# Designing a minibinder against a Gilliamella SMI1/KNR4 protein

The site on this SMI1/KNR4 family protein from Gilliamella poses a mixed chemical problem. Aromatic and aliphatic side chains lie among charged ones, across strands, loops and a short helical stretch, so a binder must cover greasy surface while accommodating the charges beside it.

Target sequence: MEKTKFDDHFVKFPYKKEINGNKTNNGGIDLVKEPHRINEITEVSNYPWLKKFLIDVNSDSGLFMTFGCDYGVDDEILCGYIEFSFRPFQTKVLKSKLSCLDEDFYNYLKSLEHPGDWQIQPVDFARGSLCWESSTLYIENQIYDKAAVYFRGSEDAHCEWLLFHLRNFLVDYYPSLYPDLL

Starting binder, 73 residues: MIEEIVELLKDKYDPEKIEQAVEFYREGVRKLDSPEEIDQYEFRTYGKVRKHFGLKGKDLKALLRAIVEDVLS

The two are predicted to dock like this:
């Protein structure tokens, strides 16, 4: 996973909500500590599959948590992103693993039998639709690594498919590799 | 052509962010060998470029097209 070329050294989580934006900043919520605030994220009202993703990743027993998200239409272009990482108490054990999550996800997809009616292999579709980036943020005055996955689709169903598999990877598959950490 | 697009965009966006986007995309496109690879690179990096530089929609597409034409010339 490529490190960001942009300097975001002092980004503190939870993020402040932007008041002046026509599209609001939604991703600043700690959904592990405050799951009841899920409906403050404007995108979840129109995209039930995004709401499910956020709820399931941030569940009480999860290995990961989310930081920021976005999804919508920009001049007929469907795009979004999810920011996430291992939870703080797991970061010491799994510190070196974050940078490999992109290839681990693609290897996970490759291990699946043809999951749908695609003419191309699912892993090739995902590689063409996703861009991964690592950076850092502050949580309670400590520095943690985060991943950002940027996704784009030709239609909502493509983005839904990408997040469905990413959710299964983060919630079901990846934790099964580390049973002693649950 | 890039200079013309950049001058048009300076009324809407931060000039420093425009210049950073141009340099970012020049670096990425120079490493690619075919029009198909360039199209795929643009497709998957759109959200990243939009988030970091603040350029949006048709403005970003116009800038990226001008950069591709310049690199291939």
């Amino acid at each position: 996973m490529e490190k960001t070329k942009f300097d975001d050294h002092f980004v503190k989580f939870p993020y402040k909500k932007e008041i002046n934006g026509n599209k609001t900043n939604n991703g600043g919520i700690d959904l592990v500590k405050e799951p009841h605030r899920i409906n403050e994220i404007t995108e979840v009202s129109n995209y039930p599959w995004l709401k499910k993703f956020l709820i399931d990743v941030n569940s009480d027993s999860g290995l990961f948590m989310t930081f920021g998200c976005d999804y919508g239409v920009d001049d007929e272009i469907l795009c979004g992103y999810i920011e996430f990482s291992f939870r703080p108490f797991q970061t010491k054990v799994l510190k070196s693993k974050l940078s490999c999550l992109d290839e681990d996800f693609y290897n996970y997809l490759k291990s699946l039998e043809h999951p749908g009616d695609w003419q191309i292999q699912p892993v090739d579709f995902a590689r063409g639709s996703l861009c991964w980036e690592s950076s850092t943020l502050y949580i309670e005055n400590q520095i943690y690594d985060k991943a950002a996955v940027y996704f784009r689709g030709s239609e909502d169903a493509h983005c839904e498919w990408l997040l469905f598999h990413l959710r299964n990877f983060l919630v079901d598959y990846y934790p099964s590799l580390y049973p002693d950490l649950l | 052509m890039i200079e013309e697009i950049v001058e048009l965009l300076k009324d809407k966006y931060d000039p420093e962010k425009i210049e950073q986007a141009v340099e970012f995309y020049r670096e990425g496109v120079r490493k690619l060998d075919s029009p198909e690879e360039i199209d795929q690179y643009e497709f998957r990096t759109y959200g990243k470029v939009r988030k970091h530089f603040g350029l949006k929609g048709k403005d970003l597409k116009a800038l990226l097209r001008a950069i591709v034409e310049d690199v291939l010339s």

The binder presents mainly its third helix, flanked by the second and fourth. All mutations are in the binder, and each mutant is compared with the parent sequence, the best design up to that point. Every structure and outcome here is a computed prediction, untested by experiment.

## 1. R44L/G47A

With R44L/G47A, the binder is predicted to grip the target more tightly than the parent sequence does. On helix 3, Arg44 only grazes the target, whereas Leu44 rests against its Gly128, Ser129 and Leu130. Ala47 adds a methyl group against target Cys79 and Tyr150, and alanine generally suits a helix better than glycine. Either mutation could account for the gain, and both carry forward.

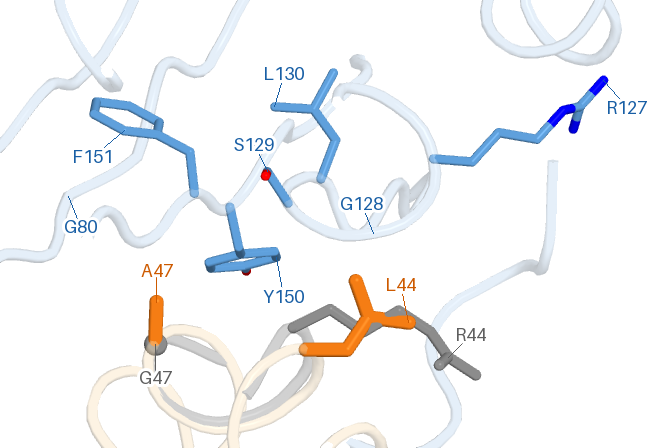
R44L/G47A near target Gly128, Ser129, Leu130 and Tyr150, with old side chains gray, new ones orange and target residues blue. The close-ups each come from a single predicted structure, whose polar contacts are dashed; the text counts only contacts that most of the models share.

## 2. A47Y/K51V/K56R

The computed affinity of A47Y/K51V/K56R comes out far behind that of the parent sequence. No reliable pose emerges, so the new contacts are unknown. Tyrosine may overfill the space at Ala47, while valine lacks the reach that lays Lys51 against target Tyr81 and Tyr150. Loop residue Lys56 pairs with target Asp74 in the parent, and arginine retains its charge.

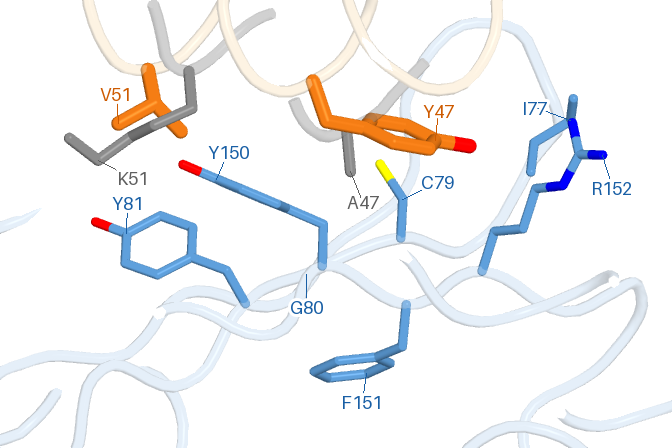
A47Y and K51V with target Cys79, Tyr81 and Tyr150.

## 3. F43N/R50Q

According to the prediction, F43N/R50Q makes the binder worse at holding the target. Phe43 covers target Arg152 and Gly153; Asn43 hydrogen-bonds to Arg152 but leaves Gly153. Gln50 trades salt bridges with target Asp70 and Asp74 for a hydrogen bond to Asp74. The new bonds apparently do not repay the lost ring and charge.

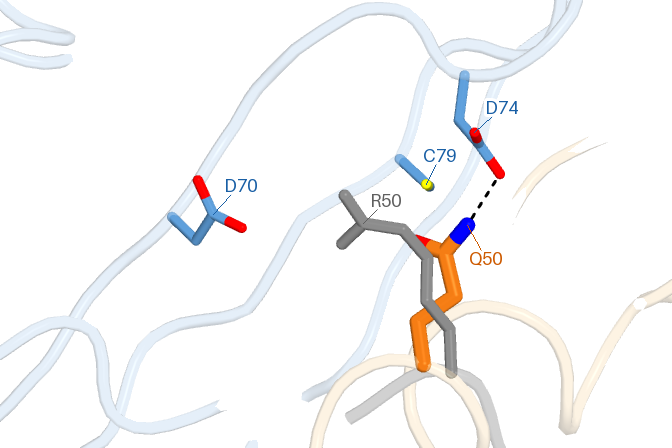
R50Q beside target Asp70, Asp74 and Cys79.

## 4. E27Q/F43D

Once E27Q/F43D is made, the modelled grip is looser than that of the parent sequence. On helix 2, Gln27 gives up the salt bridge to target Lys5. Asp43 forms one with target Arg152 but loses Gly153. A ring may serve position 43 better than a charge partner, although the loss at 27 could also be responsible.

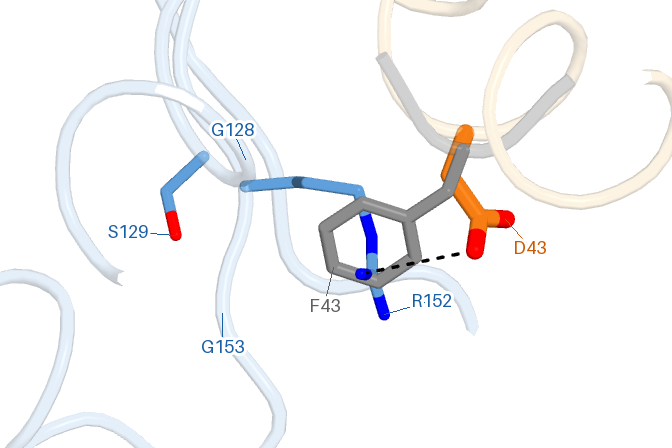
F43D near target Ser129, Arg152 and Gly153.

## 5. L44R/R50K

In predicted affinity, L44R/R50K comes out ahead of the parent sequence. The restored Arg44 touches only Ser129 of the target residues that leucine covered. Lys50 lies against target Asp74 without arginine's salt bridges in this model. These sparser contacts do not explain the gain. Both mutations carry forward, joining Ala47.

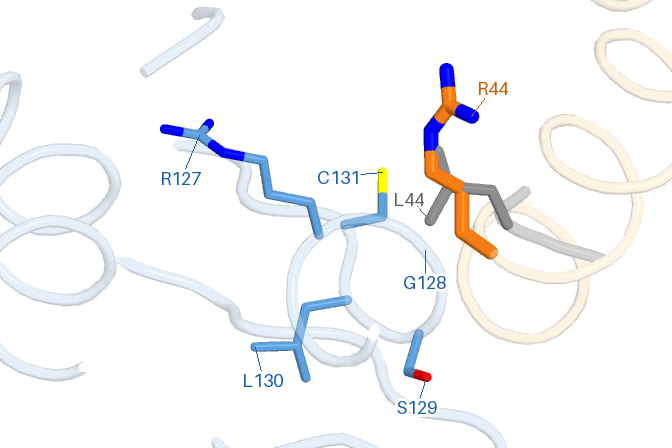
L44R along target Arg127 to Cys131.

## 6. F24L/A47V

The prediction is that F24L/A47V makes the binder much worse at holding the target. Leu24, on helix 2, still meets target Phe6, and Val47 still meets target Cys79 and Tyr150. Nearby, however, binder Tyr46 leaves Cys79 and binder Phe43 leaves Gly153. Branched valine may wedge helix 3 away from the strands, though losing the ring at 24 may also matter.

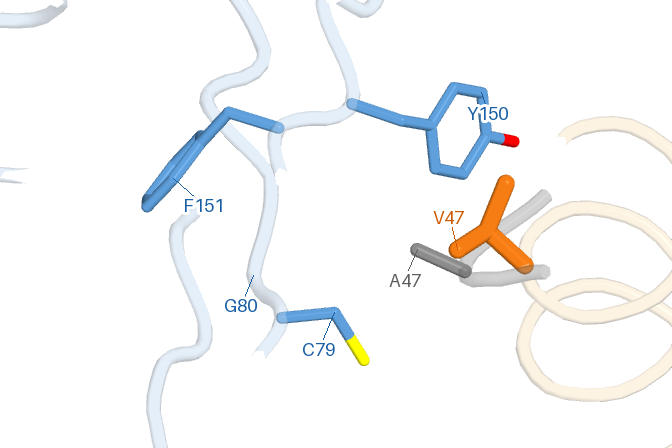
A47V against target Cys79 and Tyr150.

## 7. K61Q

Once K61Q is made, the binder is expected to grip more tightly than the parent sequence. Both side chains at this helix 4 position rest on target Ile77. Elsewhere, binder Arg44 gains target Leu130, and binder Lys48 moves from target Glu133 to Cys131. A neutral amide may sit more comfortably beside isoleucine, but the contacts give no clear cause. Gln61 carries forward.

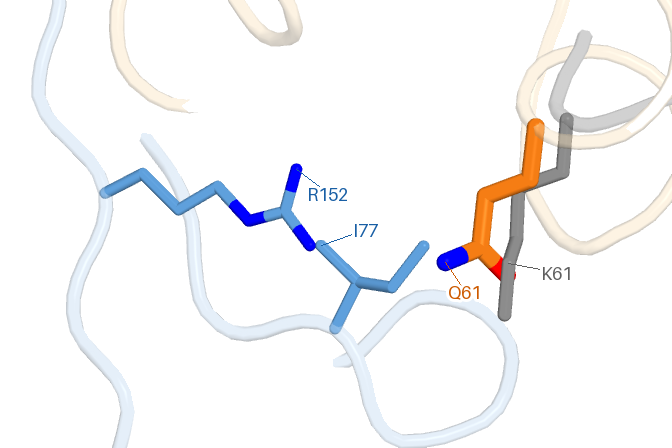
K61Q near target Ile77 and Arg152.

## 8. E27Q/R44A/Q61F

Set against the parent sequence, E27Q/R44A/Q61F falls far behind in computed affinity. Gln27 loses target Lys5, while Phe61 keeps target Ile77. Ala44 meets target Cys131 instead of Ser129 and Leu130, and the binder shifts, drawing its Ala47 off target Cys79. Shortening residue 44 may cause the movement, but this mutant cannot separate the mutations.

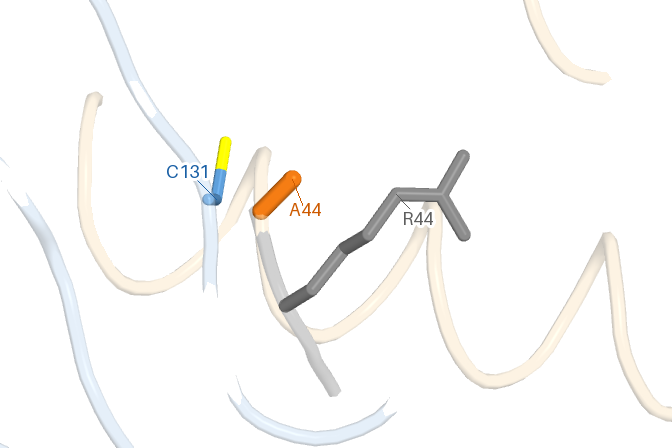
R44A near target Cys131, with the old binder laid onto the new pose.

## 9. K50I

According to the prediction, K50I leaves the binder no better or worse at holding the target. Ile50 stays against target Asp74 but cannot form the salt bridge that Lys50 makes in the current parent. That charge pair seems dispensable, or is offset by gains such as binder Lys48 pairing with target Glu133. Lys50 stays.

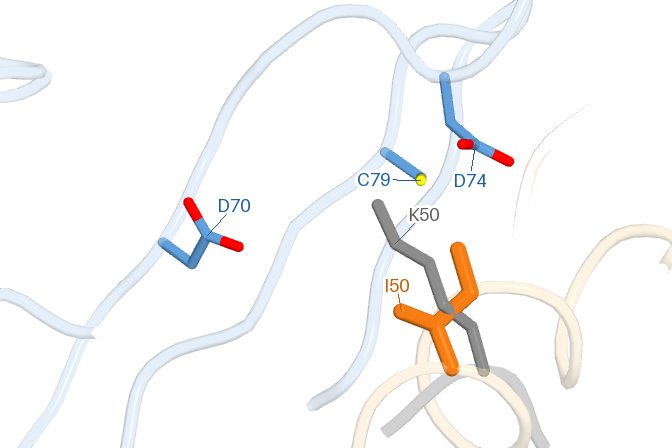
K50I beside target Asp70, Asp74 and Cys79.

## 10. R44V

R44V is predicted to give a far looser grip than the parent sequence has. Like alanine, Val44 touches target Cys131 in place of Ser129 and Leu130. The binder shifts again, losing contacts with target Lys5, Cys79 and Gly153. Here one mutation suffices, suggesting that position 44 needs more reach than these short side chains offer.

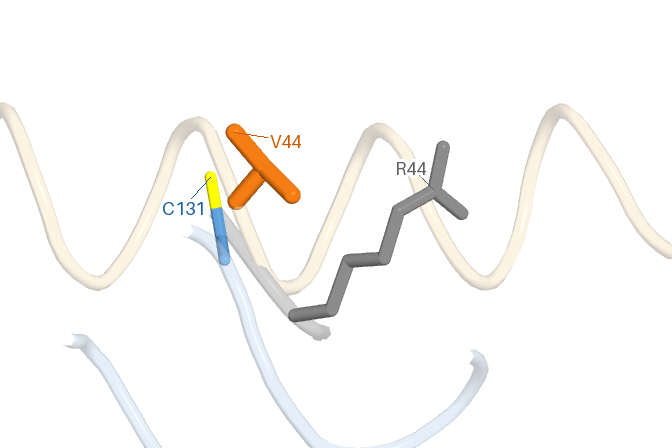
R44V near target Cys131, with the old binder superposed on the new pose.

## 11. K50R/Q61K

The modelled affinity of K50R/Q61K comes out far behind that of the parent sequence. Both starting residues return, Arg50 pairing with target Asp70 and Asp74, and Lys61 with target Asp75. Meanwhile, binder Arg44 loses target Ser129 and Leu130, and binder Phe43 loses Gly153. The added salt bridges may come at the expense of packing elsewhere along helix 3.

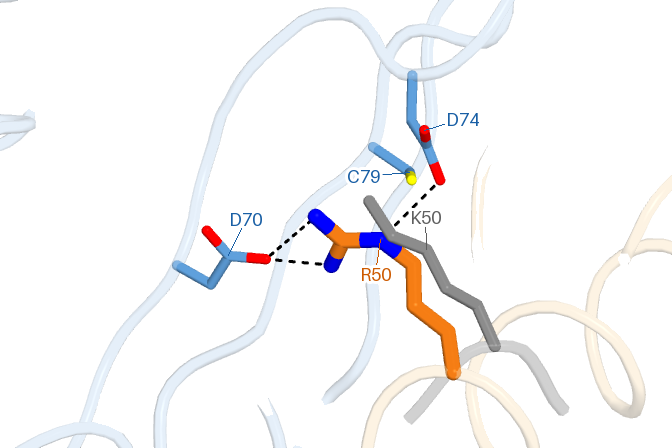
K50R with target Asp70, Asp74 and Cys79.

## 12. F24Y/P35L/K56H

By prediction, F24Y/P35L/K56H makes the binder better at holding the target. Tyr24 keeps a ring against target Phe6. Position 35 in helix 3 has no lasting target contact before or after, and position 56 only brushes target Asp74. Binder Lys51 gains a salt bridge to target Glu83, while binder Lys50 switches its bridge from Asp74 to Asp70. The benefit may be indirect and cannot be assigned to one mutation. All three carry forward.

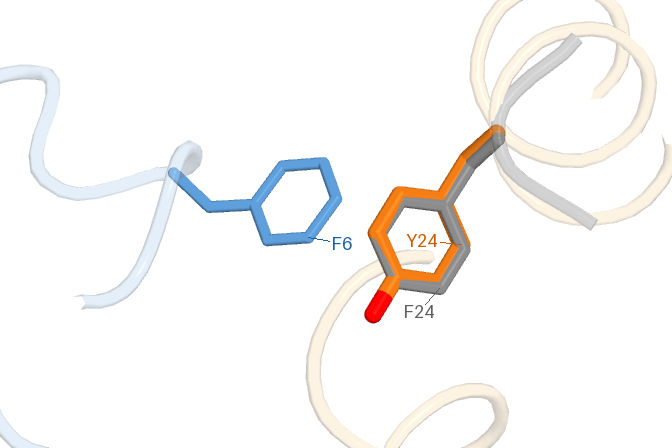
F24Y against target Phe6.

## 13. E42Y/Y46I

Once E42Y/Y46I is made, the expected grip is much looser than that of the parent sequence. Position 42 on helix 3 is marginal with either side chain. Tyr46, however, hydrogen-bonds to target Asp74 and covers Ile77 and Cys79. Ile46 touches Ile77 and Arg152 but abandons Asp74 and Cys79, and binder Gln61 loses its bonds to the target backbone. Removing tyrosine's ring and hydroxyl is the likelier cause.

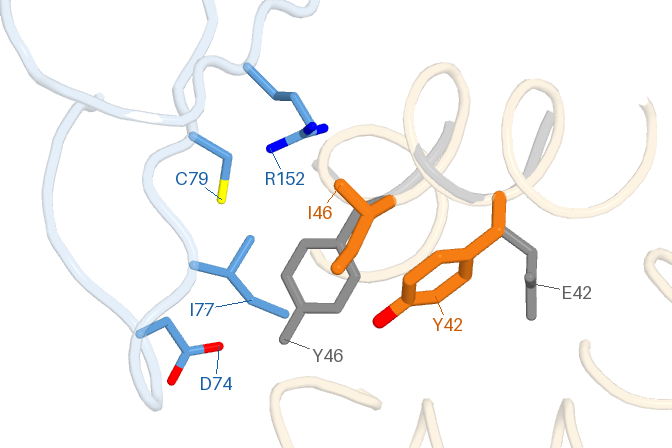
E42Y/Y46I near target Asp74, Ile77, Cys79 and Arg152.

## 14. A47L/K51W/H56K

In computed affinity, A47L/K51W/H56K trails far behind the parent sequence. The model finds no dependable pose. Leucine may crowd target Cys79 and Tyr150, while tryptophan adds bulk at Tyr81 and cannot form a salt bridge with Glu83. Lysine at 56 is a less likely culprit, since earlier parents carry it.

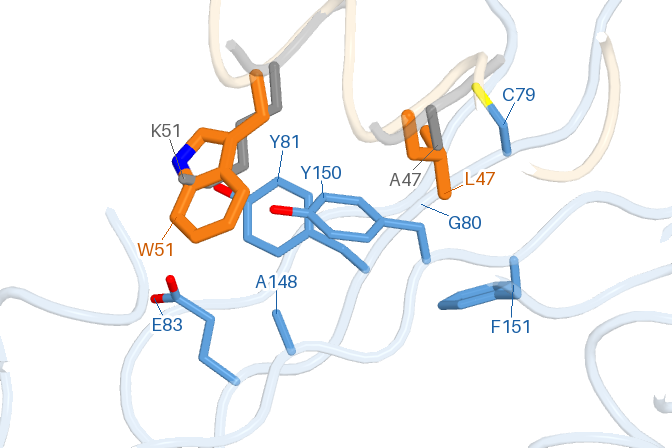
A47L and K51W near target Cys79, Tyr81, Glu83 and Tyr150, with the mutant laid onto the earlier design's pose.

## 15. R44Q/K50M

According to the prediction, R44Q/K50M makes the binder worse at holding the target. Gln44 exchanges packing on target Ser129 and Leu130 for a hydrogen bond to the Leu130 backbone. Met50 still touches target Asp74 but loses the salt bridge to Asp70. Since an earlier parent tolerates isoleucine at 50, position 44 is the stronger suspect.

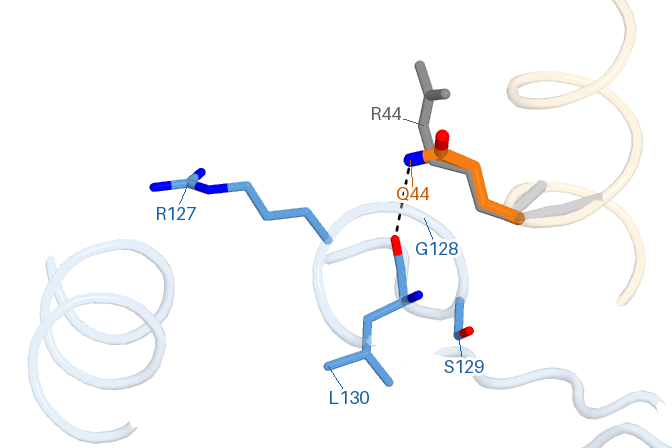
R44Q alongside target Arg127 to Leu130.

## What this target wants

The best design is mutant 12, which differs from the start by F24Y/P35L/G47A/R50K/K56H/K61Q. Its interface is modelled with confidence, and its predicted binding is far stronger than that of the starting design.

Final sequence: MIEEIVELLKDKYDPEKIEQAVEYYREGVRKLDSLEEIDQYEFRTYAKVKKHFGLHGKDLQALLRAIVEDVLS

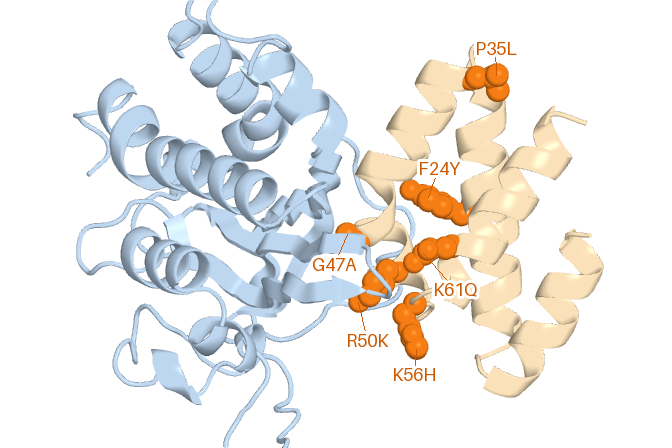
The final complex, with the target pale blue, the binder pale orange and side chains that differ from the start as orange spheres.

The predictions favor an interface carried by binder helix 3. They support an aromatic ring at 43 over target Arg152 and Gly153, and tyrosine at 46 spanning target Asp74, Ile77 and Cys79. Position 47 appears to need a small residue such as alanine against target Cys79 and Tyr150, and position 51 a long, positive one reaching target Tyr81 and Glu83. These preferences all rest on combined mutations. Position 44 favors a side chain that can pack on target Ser129 and Leu130, as arginine and leucine can, while position 50 accepts lysine or isoleucine.

On the flanks, the models prefer glutamine to lysine at 61, where it meets target Ile77 and, in the final design, bonds to the backbone of Asp74 and Asp75. That design also keeps Glu27 paired with target Lys5 and gathers binder Tyr24, His52 and Phe53 around target Phe6.

The predictions argue against short side chains at 44, anything larger than alanine at 47, and giving up the rings at 43 and 46. They also caution against trading packing for extra salt bridges or hydrogen bonds.